# Binding a hydrophobic patch with a basic rim on a Chloroflexota redoxin

This site on a redoxin domain-containing protein from Chloroflexota posed a mixed chemical problem. A binder had to cover exposed hydrophobic side chains while accommodating the arginines, lysines and glutamines beside them. Structures and outcomes here were model predictions, and experiments might show different effects on binding.

Target sequence: MGTEFVRAGQPAPKFKVKAVGSGREISPEALAGQVAVLVFVNQDTQRDGRGIIKAIREQYPSASQVTIATAVDLSAVPIILKGMAENALKESYQKSVARLAAGEEPAAYVIILPDWKGELLKAFGIKAVNKQPAFVVIDRQGLIGGGYQGADGAAAATALLAGLVA

Starting binder: MKSFFSEEEREKMKEDFVKFLKEYKKIKEEEGEEETEEEKEEEKKKIIRSAKLLLLFQGPDDIEDEEEDELEEEILDMLDELWDEYMN

Folding the sequences together gives this model.
Amino acid sequence: MGTEFVRAGQPAPKFKVKAVGSGREISPEALAGQVAVLVFVNQDTQRDGRGIIKAIREQYPSASQVTIATAVDLSAVPIILKGMAENALKESYQKSVARLAAGEEPAAYVIILPDWKGELLKAFGIKAVNKQPAFVVIDRQGLIGGGYQGADGAAAATALLAGLVA
Amino acid sequence: MKSFFSEEEREKMKEDFVKFLKEYKKIKEEEGEEETEEEKEEEKKKIIRSAKLLLLFQGPDDIEDEEEDELEEEILDMLDELWDEYMN
């Protein structure tokens, strides 16, 4: 039910977004060659999204094993607060980089994708993330491996990745 | 009661909100619109809530639910103080 918003085996939808902090352009082509997880949140569900990422990193501690990108839906942020939102995400990036283990490349490990118009949600067929985060897994070839939205995101991500990262 | 942010982090957060408040105040003065006290208070509530949620992105990664309330309260106290200083 909640995971039927994407079709496994289909190419990831087209998108191109500049990551906060690193300035790295992220697209399905940029992610190809590694298993990638896109975690979709907004300001209300960011903590739950962090829980999903933590669970994945407990099993796959390095960006060389799994790419994780956080897609942040900012479409509900008042325009007058746009600058504050940009700065908050930059600070979040820097805080994450400060905690990196030696040898981890910041631009590969910490990927934050600002989605000002909700276009990433729309591309992946996700209705909203204000109550629950969502994630989508993309395999090394750029095909959708699955997705989930619900209360058990950490368990769902771990289960889905076990067959894809090996 | 402990702080969830370093002194440096708090100063950056304050500078960010003050920058917003100065621009917001200028916009309100230039608009010249009449607003009831009720309308002003409702707009303040929306802005403070949005700013709090945005600043939560900078919070600690691992916190318990009860700590989240304390974190939010620390942010809200800071935003309320700055609002009072710059808007009143």

The binder's helices 1 and 2 covered the target's I80, L81 and M84, while acidic residues in the following loop and helix 3 faced the target's R47, R50, K54 and R99. Each trial made replacements in the current lead, initially this starting binder, and was compared with it.

## The D44 edge and the hydrophobic patch

Trial 1 made R49->K, at a helix 2 arginine that formed a salt bridge with the target's D44. The lysine form was predicted to perform on a par with the current lead and was not kept. It made no steady target contact, suggesting that this bridge contributed little.

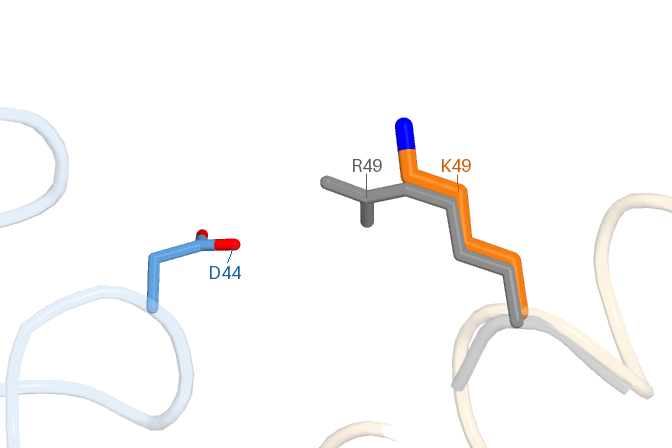
R49->K beside the target's D44, with the old side chain gray, the new one orange and target residues blue. These views use one predicted model apiece and draw its polar contacts as dashes; the text follows the consensus of the predictions, so the two can differ.

Trial 2 combined F20->W, R49->Y, E64->R and E68->D. The binder's F20 lay against the target's I80 and L81, R49 and E68 paired with the target's D44 and R47, and E64 had no steady partner. The predicted effect was strongly unfavorable. The binder could not be placed reliably, so contacts offered no explanation.

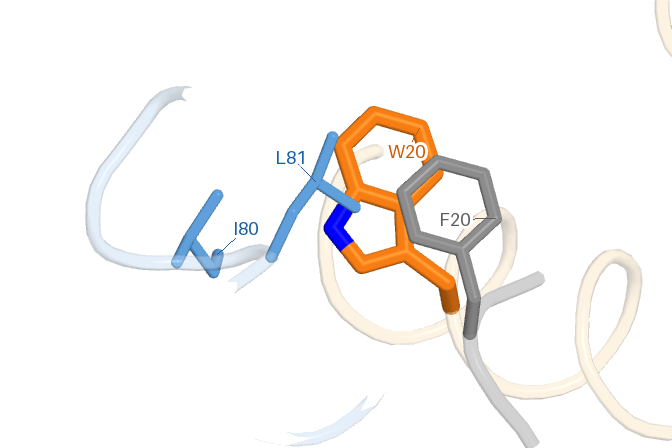
F20->W with the target's I80 and L81.

Trial 3 made F20->M, A51->D, D65->E and E68->K. The binder's F20 and A51 covered the target's I80, L81 and M84, while D65 and E68 both paired with its R47. So edited, the binder was expected to bind far less strongly. M20 still covered the patch, but D51 pressed a carboxylate against the target's L81 and M84, E65 lost its bridge, and K68 put positive charge beside R47. Burying one charge and reversing another were plausible costs, though neither was tested alone.

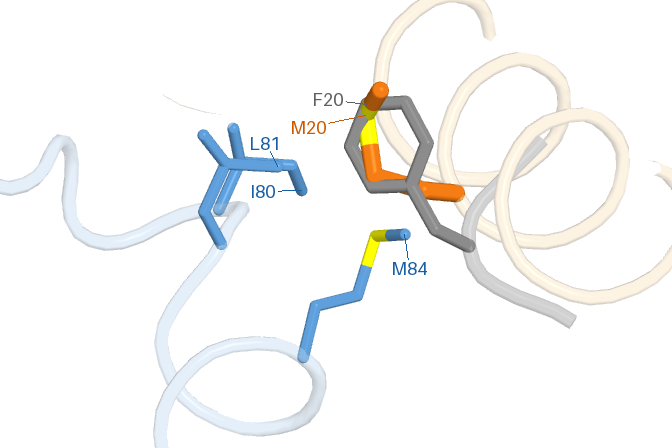
F20->M with the target's I80, L81 and M84.

Trial 4 made I47->V, R49->S, L54->M and I63->V. The binder's L54 nestled among the target's V77, L81 and A85, R49 paired with its D44, and I47 and I63 only grazed its L81 and R47, respectively. This form was predicted to perform far worse than the current lead. No dependable binding arrangement emerged, leaving the cause unresolved.

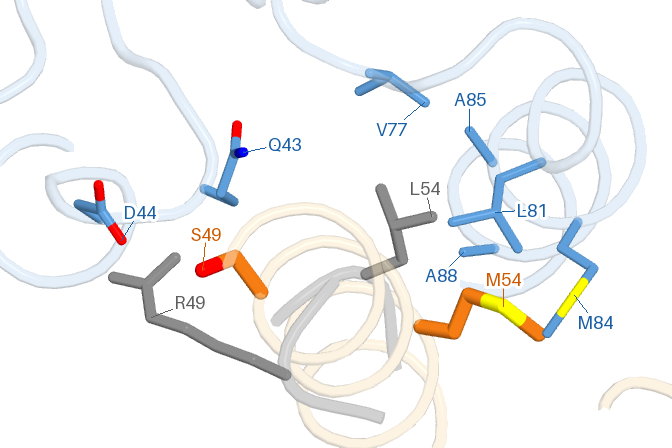
L54->M and R49->S near the target's D44, V77, L81 and A85.

Trial 5 combined F5->Y, D16->E, L54->G and D62->G. The binder's F5 had no steady contact, D16 hydrogen-bonded to the target's N87, L54 sat in the hydrophobic patch, and D62 paired with the target's K54. The computed effect was strongly unfavorable. The binder shifted, with Y5 reaching the target's K95 and E16 retaining N87, but G54 hardly met the surface and G62 traded its salt bridge for a backbone hydrogen bond to the target's R99. Losing the leucine's nonpolar bulk probably contributed.

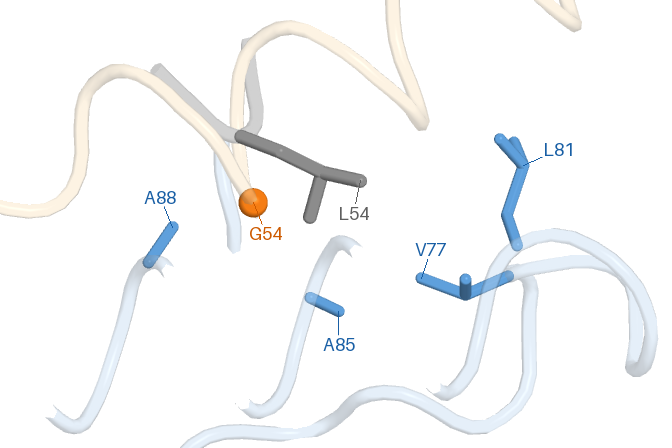
L54->G with the target's V77, L81, A85 and A88.

## The end of helix 2

Trial 6 made F57->Q alone. The binder's ring lay among the target's Q43, Q46, V72 and L89, and its backbone hydrogen-bonded to the target's R50 and S92. With glutamine, binding was predicted to be weaker. Q57 touched and hydrogen-bonded to Q46 but lost the other contacts, and the binder's D62 lost the target's K54. A new hydrogen bond apparently could not repay the loss of a ring in a partly hydrophobic pocket.

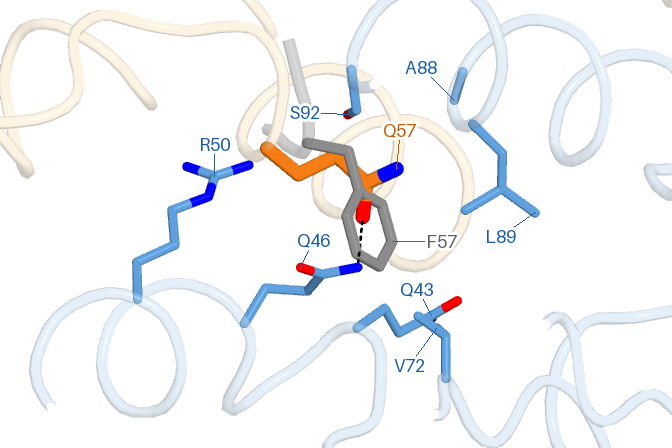
F57->Q among the target's Q43, Q46, V72 and L89.

Trial 7 made E9->L, R49->E, L54->G and L56->I. The binder's E9 and R49 paired with the target's K95 and D44, L54 covered its V77, L81 and A85, and L56 brushed its Q46 and R50. The variant was modelled as far worse than the current lead. Both bridges disappeared, and the binder moved so that I56 met the target's Q46 and V72. Both trials with glycine at binder position 54 shifted the binder, hinting that leucine set its position, although other replacements accompanied it each time.

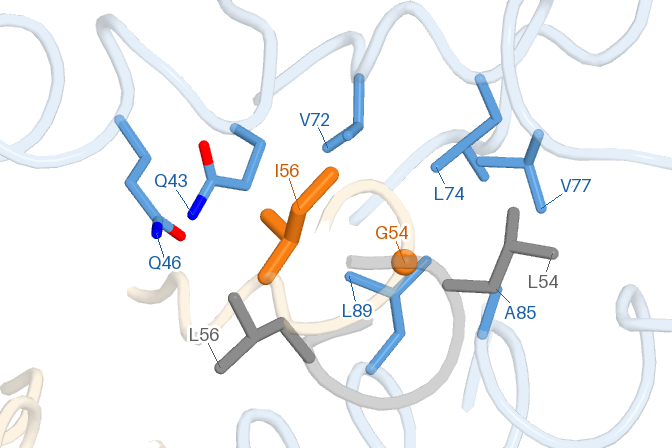
L56->I and L54->G near the target's Q46, V72, V77 and A85, with the old binder laid onto the new pose.

Trial 8 combined E9->R, F17->Y, G59->H and D65->E. The binder's E9 and D65 paired with the target's K95 and R47, F17 rested on its M84, and the G59 backbone hydrogen-bonded to its R50. The prediction was strongly unfavorable. Y17 kept M84 and the H59 backbone bonded to K95 instead of R50, but R9 and E65 had no steady partners, and the binder's D62 lost the target's K54. Poorer pairing with the basic rim was a likely contributor.

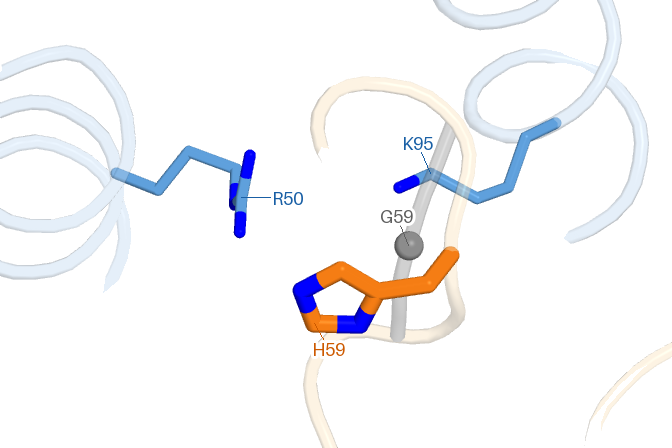
G59->H with the target's R50 and K95.

Trial 9 made L53->M, at a helix 2 leucine resting on the target's Q43. The edited binder was expected to bind less strongly. Methionine touched both Q43 and the target's D44, while the binder's D62 bridge to the target's K54 was lost. A longer nonpolar side chain may have suited this polar edge poorly, despite reaching more of it.

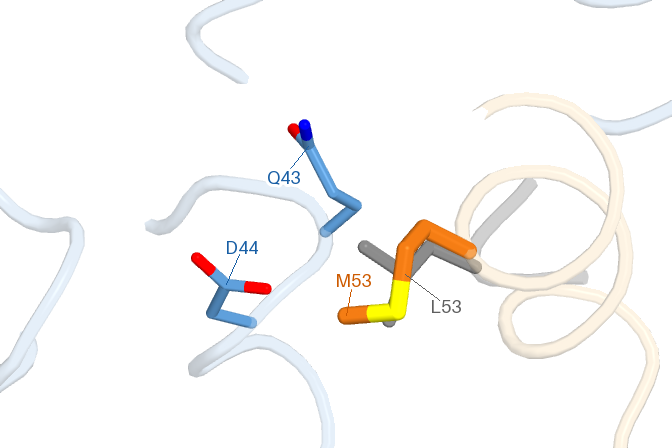
L53->M with the target's Q43 and D44.

Trial 10 made I47->E, L53->I, E64->T and E68->L. The binder's I47 grazed the target's L81, L53 rested on its Q43, E64 had no steady partner, and E68 paired with its R47. Predicted performance fell far below the current lead's. I53 kept Q43 and L68 lay against R47, but the binder's R49 lost the target's D44, and E47 sat at the edge of the target's I80 and L81. That charge beside a nonpolar surface, or the branched isoleucine in a helix, could have been costly.

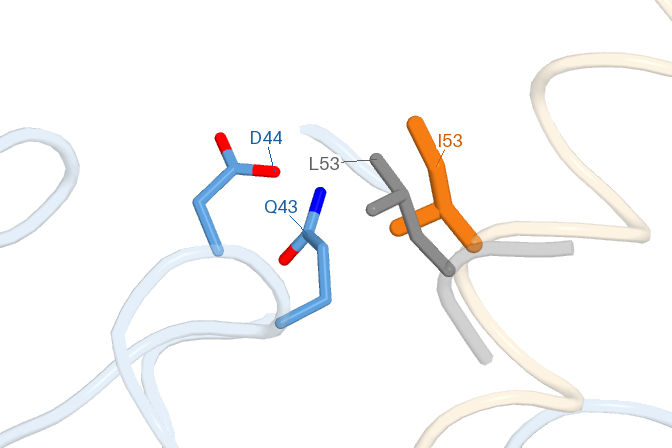
L53->I with the target's Q43 and D44.

## The arginine face and its neighbors

Trial 11 made E64->F, at a loop position without steady target contact. It had essentially no predicted effect and was not kept. The ring found no partner either, which probably explained the tolerance. The binder's E68 lost its bridge to the target's R47, suggesting that this pairing was dispensable.

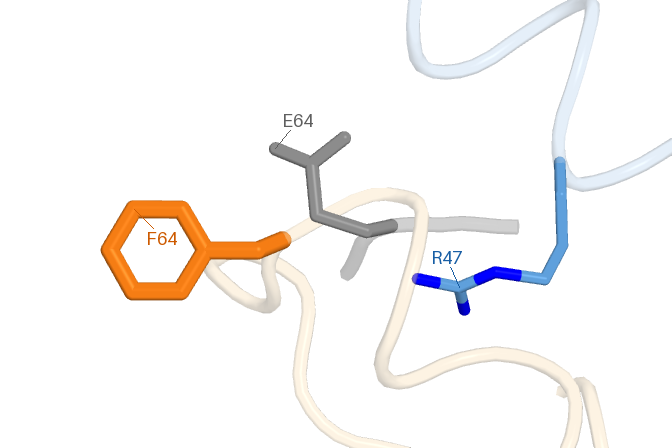
E64->F near the target's R47.

Trial 12 combined F5->Y, E9->T, D62->N and D65->P. The binder's F5 had no steady contact, while E9, D62 and D65 paired with the target's K95, K54 and R47. Binding was predicted to weaken. N62 kept a hydrogen bond to K54, but Y5, T9 and P65 made no steady contact. Removing these acids together probably reduced attraction to the basic rim, and proline may have disturbed helix 3.

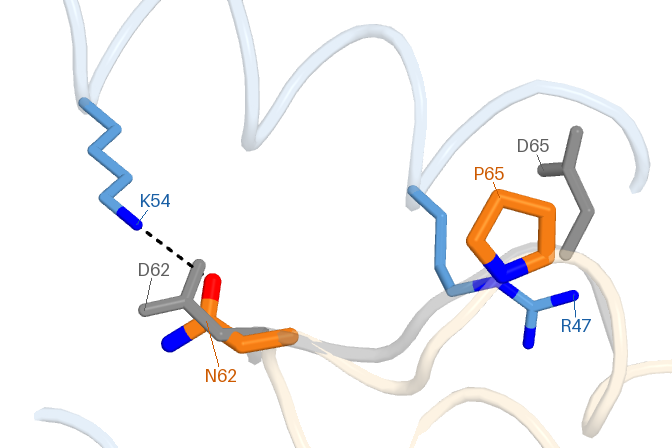
D62->N and D65->P with the target's R47 and K54.

Trial 13 made L53->G, at the leucine resting on the target's Q43. The glycine form was predicted to outperform the current lead and replaced it. G53 only skimmed the target's Q43 and Q46, but the backbones of the binder's L56 and G59 gained hydrogen bonds to the target's R47. Read alongside the methionine result, this suggested that bulk here had kept the binder's backbone from settling against the target.

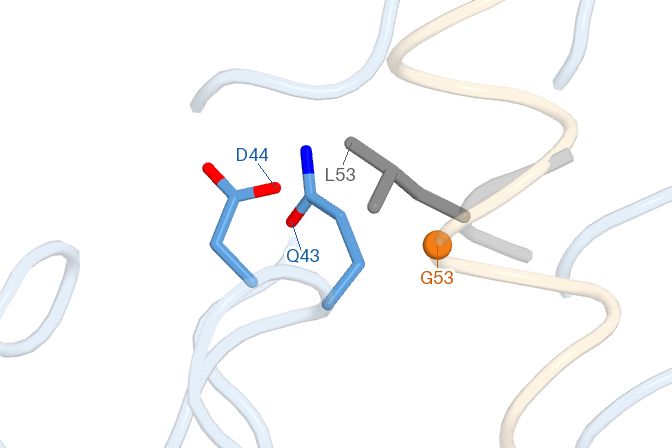
L53->G with the target's Q43 and D44.

Trial 14 made Y24->F, Q58->D, G59->Y and D61->Q. The binder's Y24 touched the target's I80, Q58 met its A88, E91 and K95, the G59 backbone bonded to its R47 and R50, and D61 paired with its R50 and R99. The computed effect was unfavorable. F24 kept I80 and D58 took over the bridges from position 61, but Y59 lost contact, and helix 1 lost its links to the target's K95 and N87. Moving the acid and filling the glycine position may have disturbed the wider fit.

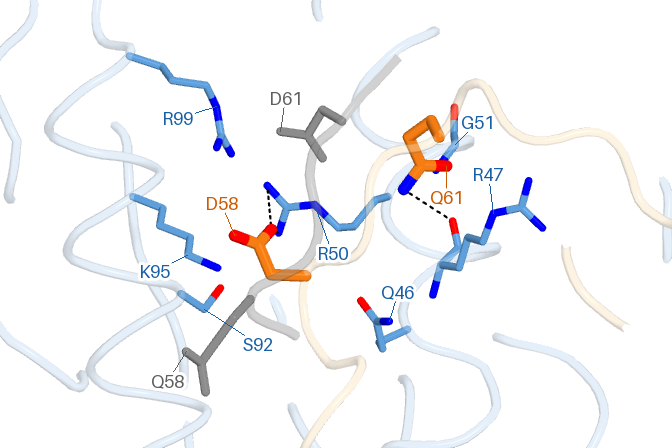
Q58->D and D61->Q near the target's R47, R50, K95 and R99.

Trial 15 combined F20->M, L56->G, I63->L and E68->W. The binder's F20 covered the target's I80 and L81, L56 touched its R47 and made backbone hydrogen bonds to Q46 and R47, I63 grazed R47, and E68 paired with it. This binder was expected to bind more strongly and became the current lead, carrying all four replacements forward. M20 kept the same partners, L63 had none, the G56 backbone bonded to the target's Q46 and R50, and W68 lay against its R47 and R50. Tryptophan can stack with arginine through cation–π interactions, and glycine may have eased crowding, but no replacement could be credited alone.

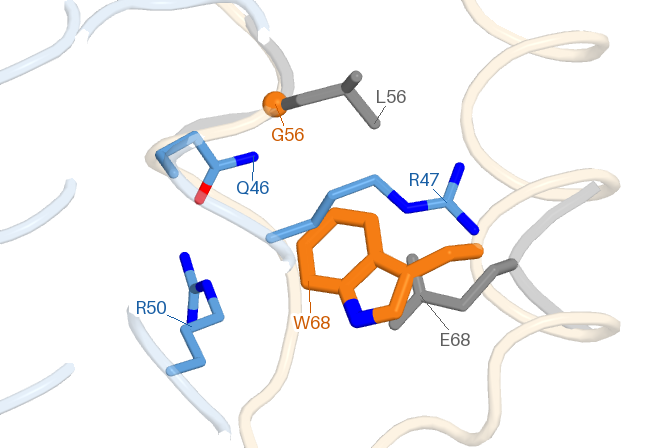
L56->G and E68->W with the target's Q46, R47 and R50.

## The E91 and K95 rim and the adjoining pocket

Trial 16 made E9->D, R49->H, S50->H and Q58->Y. The binder's E9 and R49 paired with the target's K95 and D44, S50 touched its P78, and Q58 met its A88, E91 and K95. The variant was modelled as about level with the current lead and was not kept. D9 retained K95 but approached the like-charged E91, H49 hydrogen-bonded to D44, H50 added the target's V77 and A76 backbone, and Y58 kept A88 and E91. Small gains and losses may have cancelled.

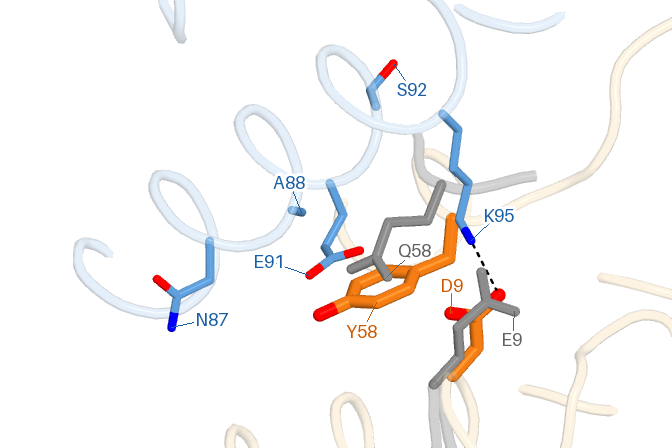
Q58->Y and E9->D near the target's A88, E91 and K95.

Trial 17 combined E9->W, K12->L, F57->L and E72->S. The binder's E9, K12 and E72 paired with the target's K95, E91 and R47, while F57 filled its pocket, now also touching the target's V41. The predicted effect was strongly unfavorable. These bridges vanished, and L57 reached only the target's Q46 and A88. Like glutamine, leucine apparently could not fill the ring's space, though the lost charges may have shared the blame.

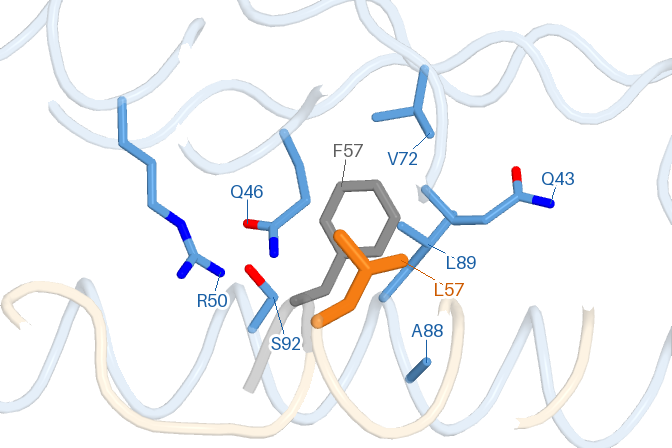
F57->L among the target's Q46, V72, A88 and L89.

## What this target wants

The best design overall came from trial 15 and carried F20->M, L53->G, L56->G, I63->L and E68->W. It was predicted to bind better than the start, with a confidently modelled interface.

Final binder: MKSFFSEEEREKMKEDFVKMLKEYKKIKEEEGEEETEEEKEEEKKKIIRSAKGLLGFQGPDDLEDEEWDELEEEILDMLDELWDEYMN

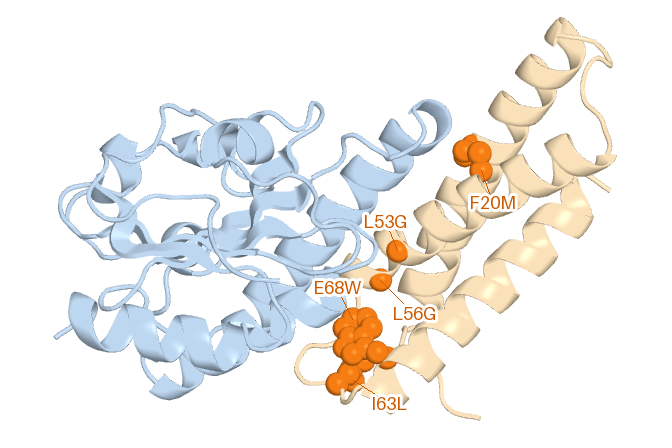
The final complex, with the target pale blue, the binder pale orange and side chains that differ from the start as orange spheres.

The predictions favored nonpolar cover for the target's V77, I80, L81, M84 and A85, supplied by the binder's F17, M20, I47, A51, L54 and L55. They favored phenylalanine at binder position 57, reaching the target's V41, V72 and L89, and glycine at 53, apparently making room for backbone hydrogen bonds nearby. Glycine at 56 and tryptophan at 68 were supported only as part of a combination.

Around that core, the predictions favored keeping the binder's acids: E9 for the target's K95, D61 for its R50 and R99, D62 for its K54, and D65, D69 and E72 for its R47. Binder positions 49 and 64 tolerated the single replacements tried. The clearest things to avoid were glutamine at 57 and a longer side chain at 53. Combined trials also argued, less directly, against stripping the side chain from binder position 54, putting charge against the hydrophobic patch, facing the target's R47 with lysine, or removing several rim salt bridges at once.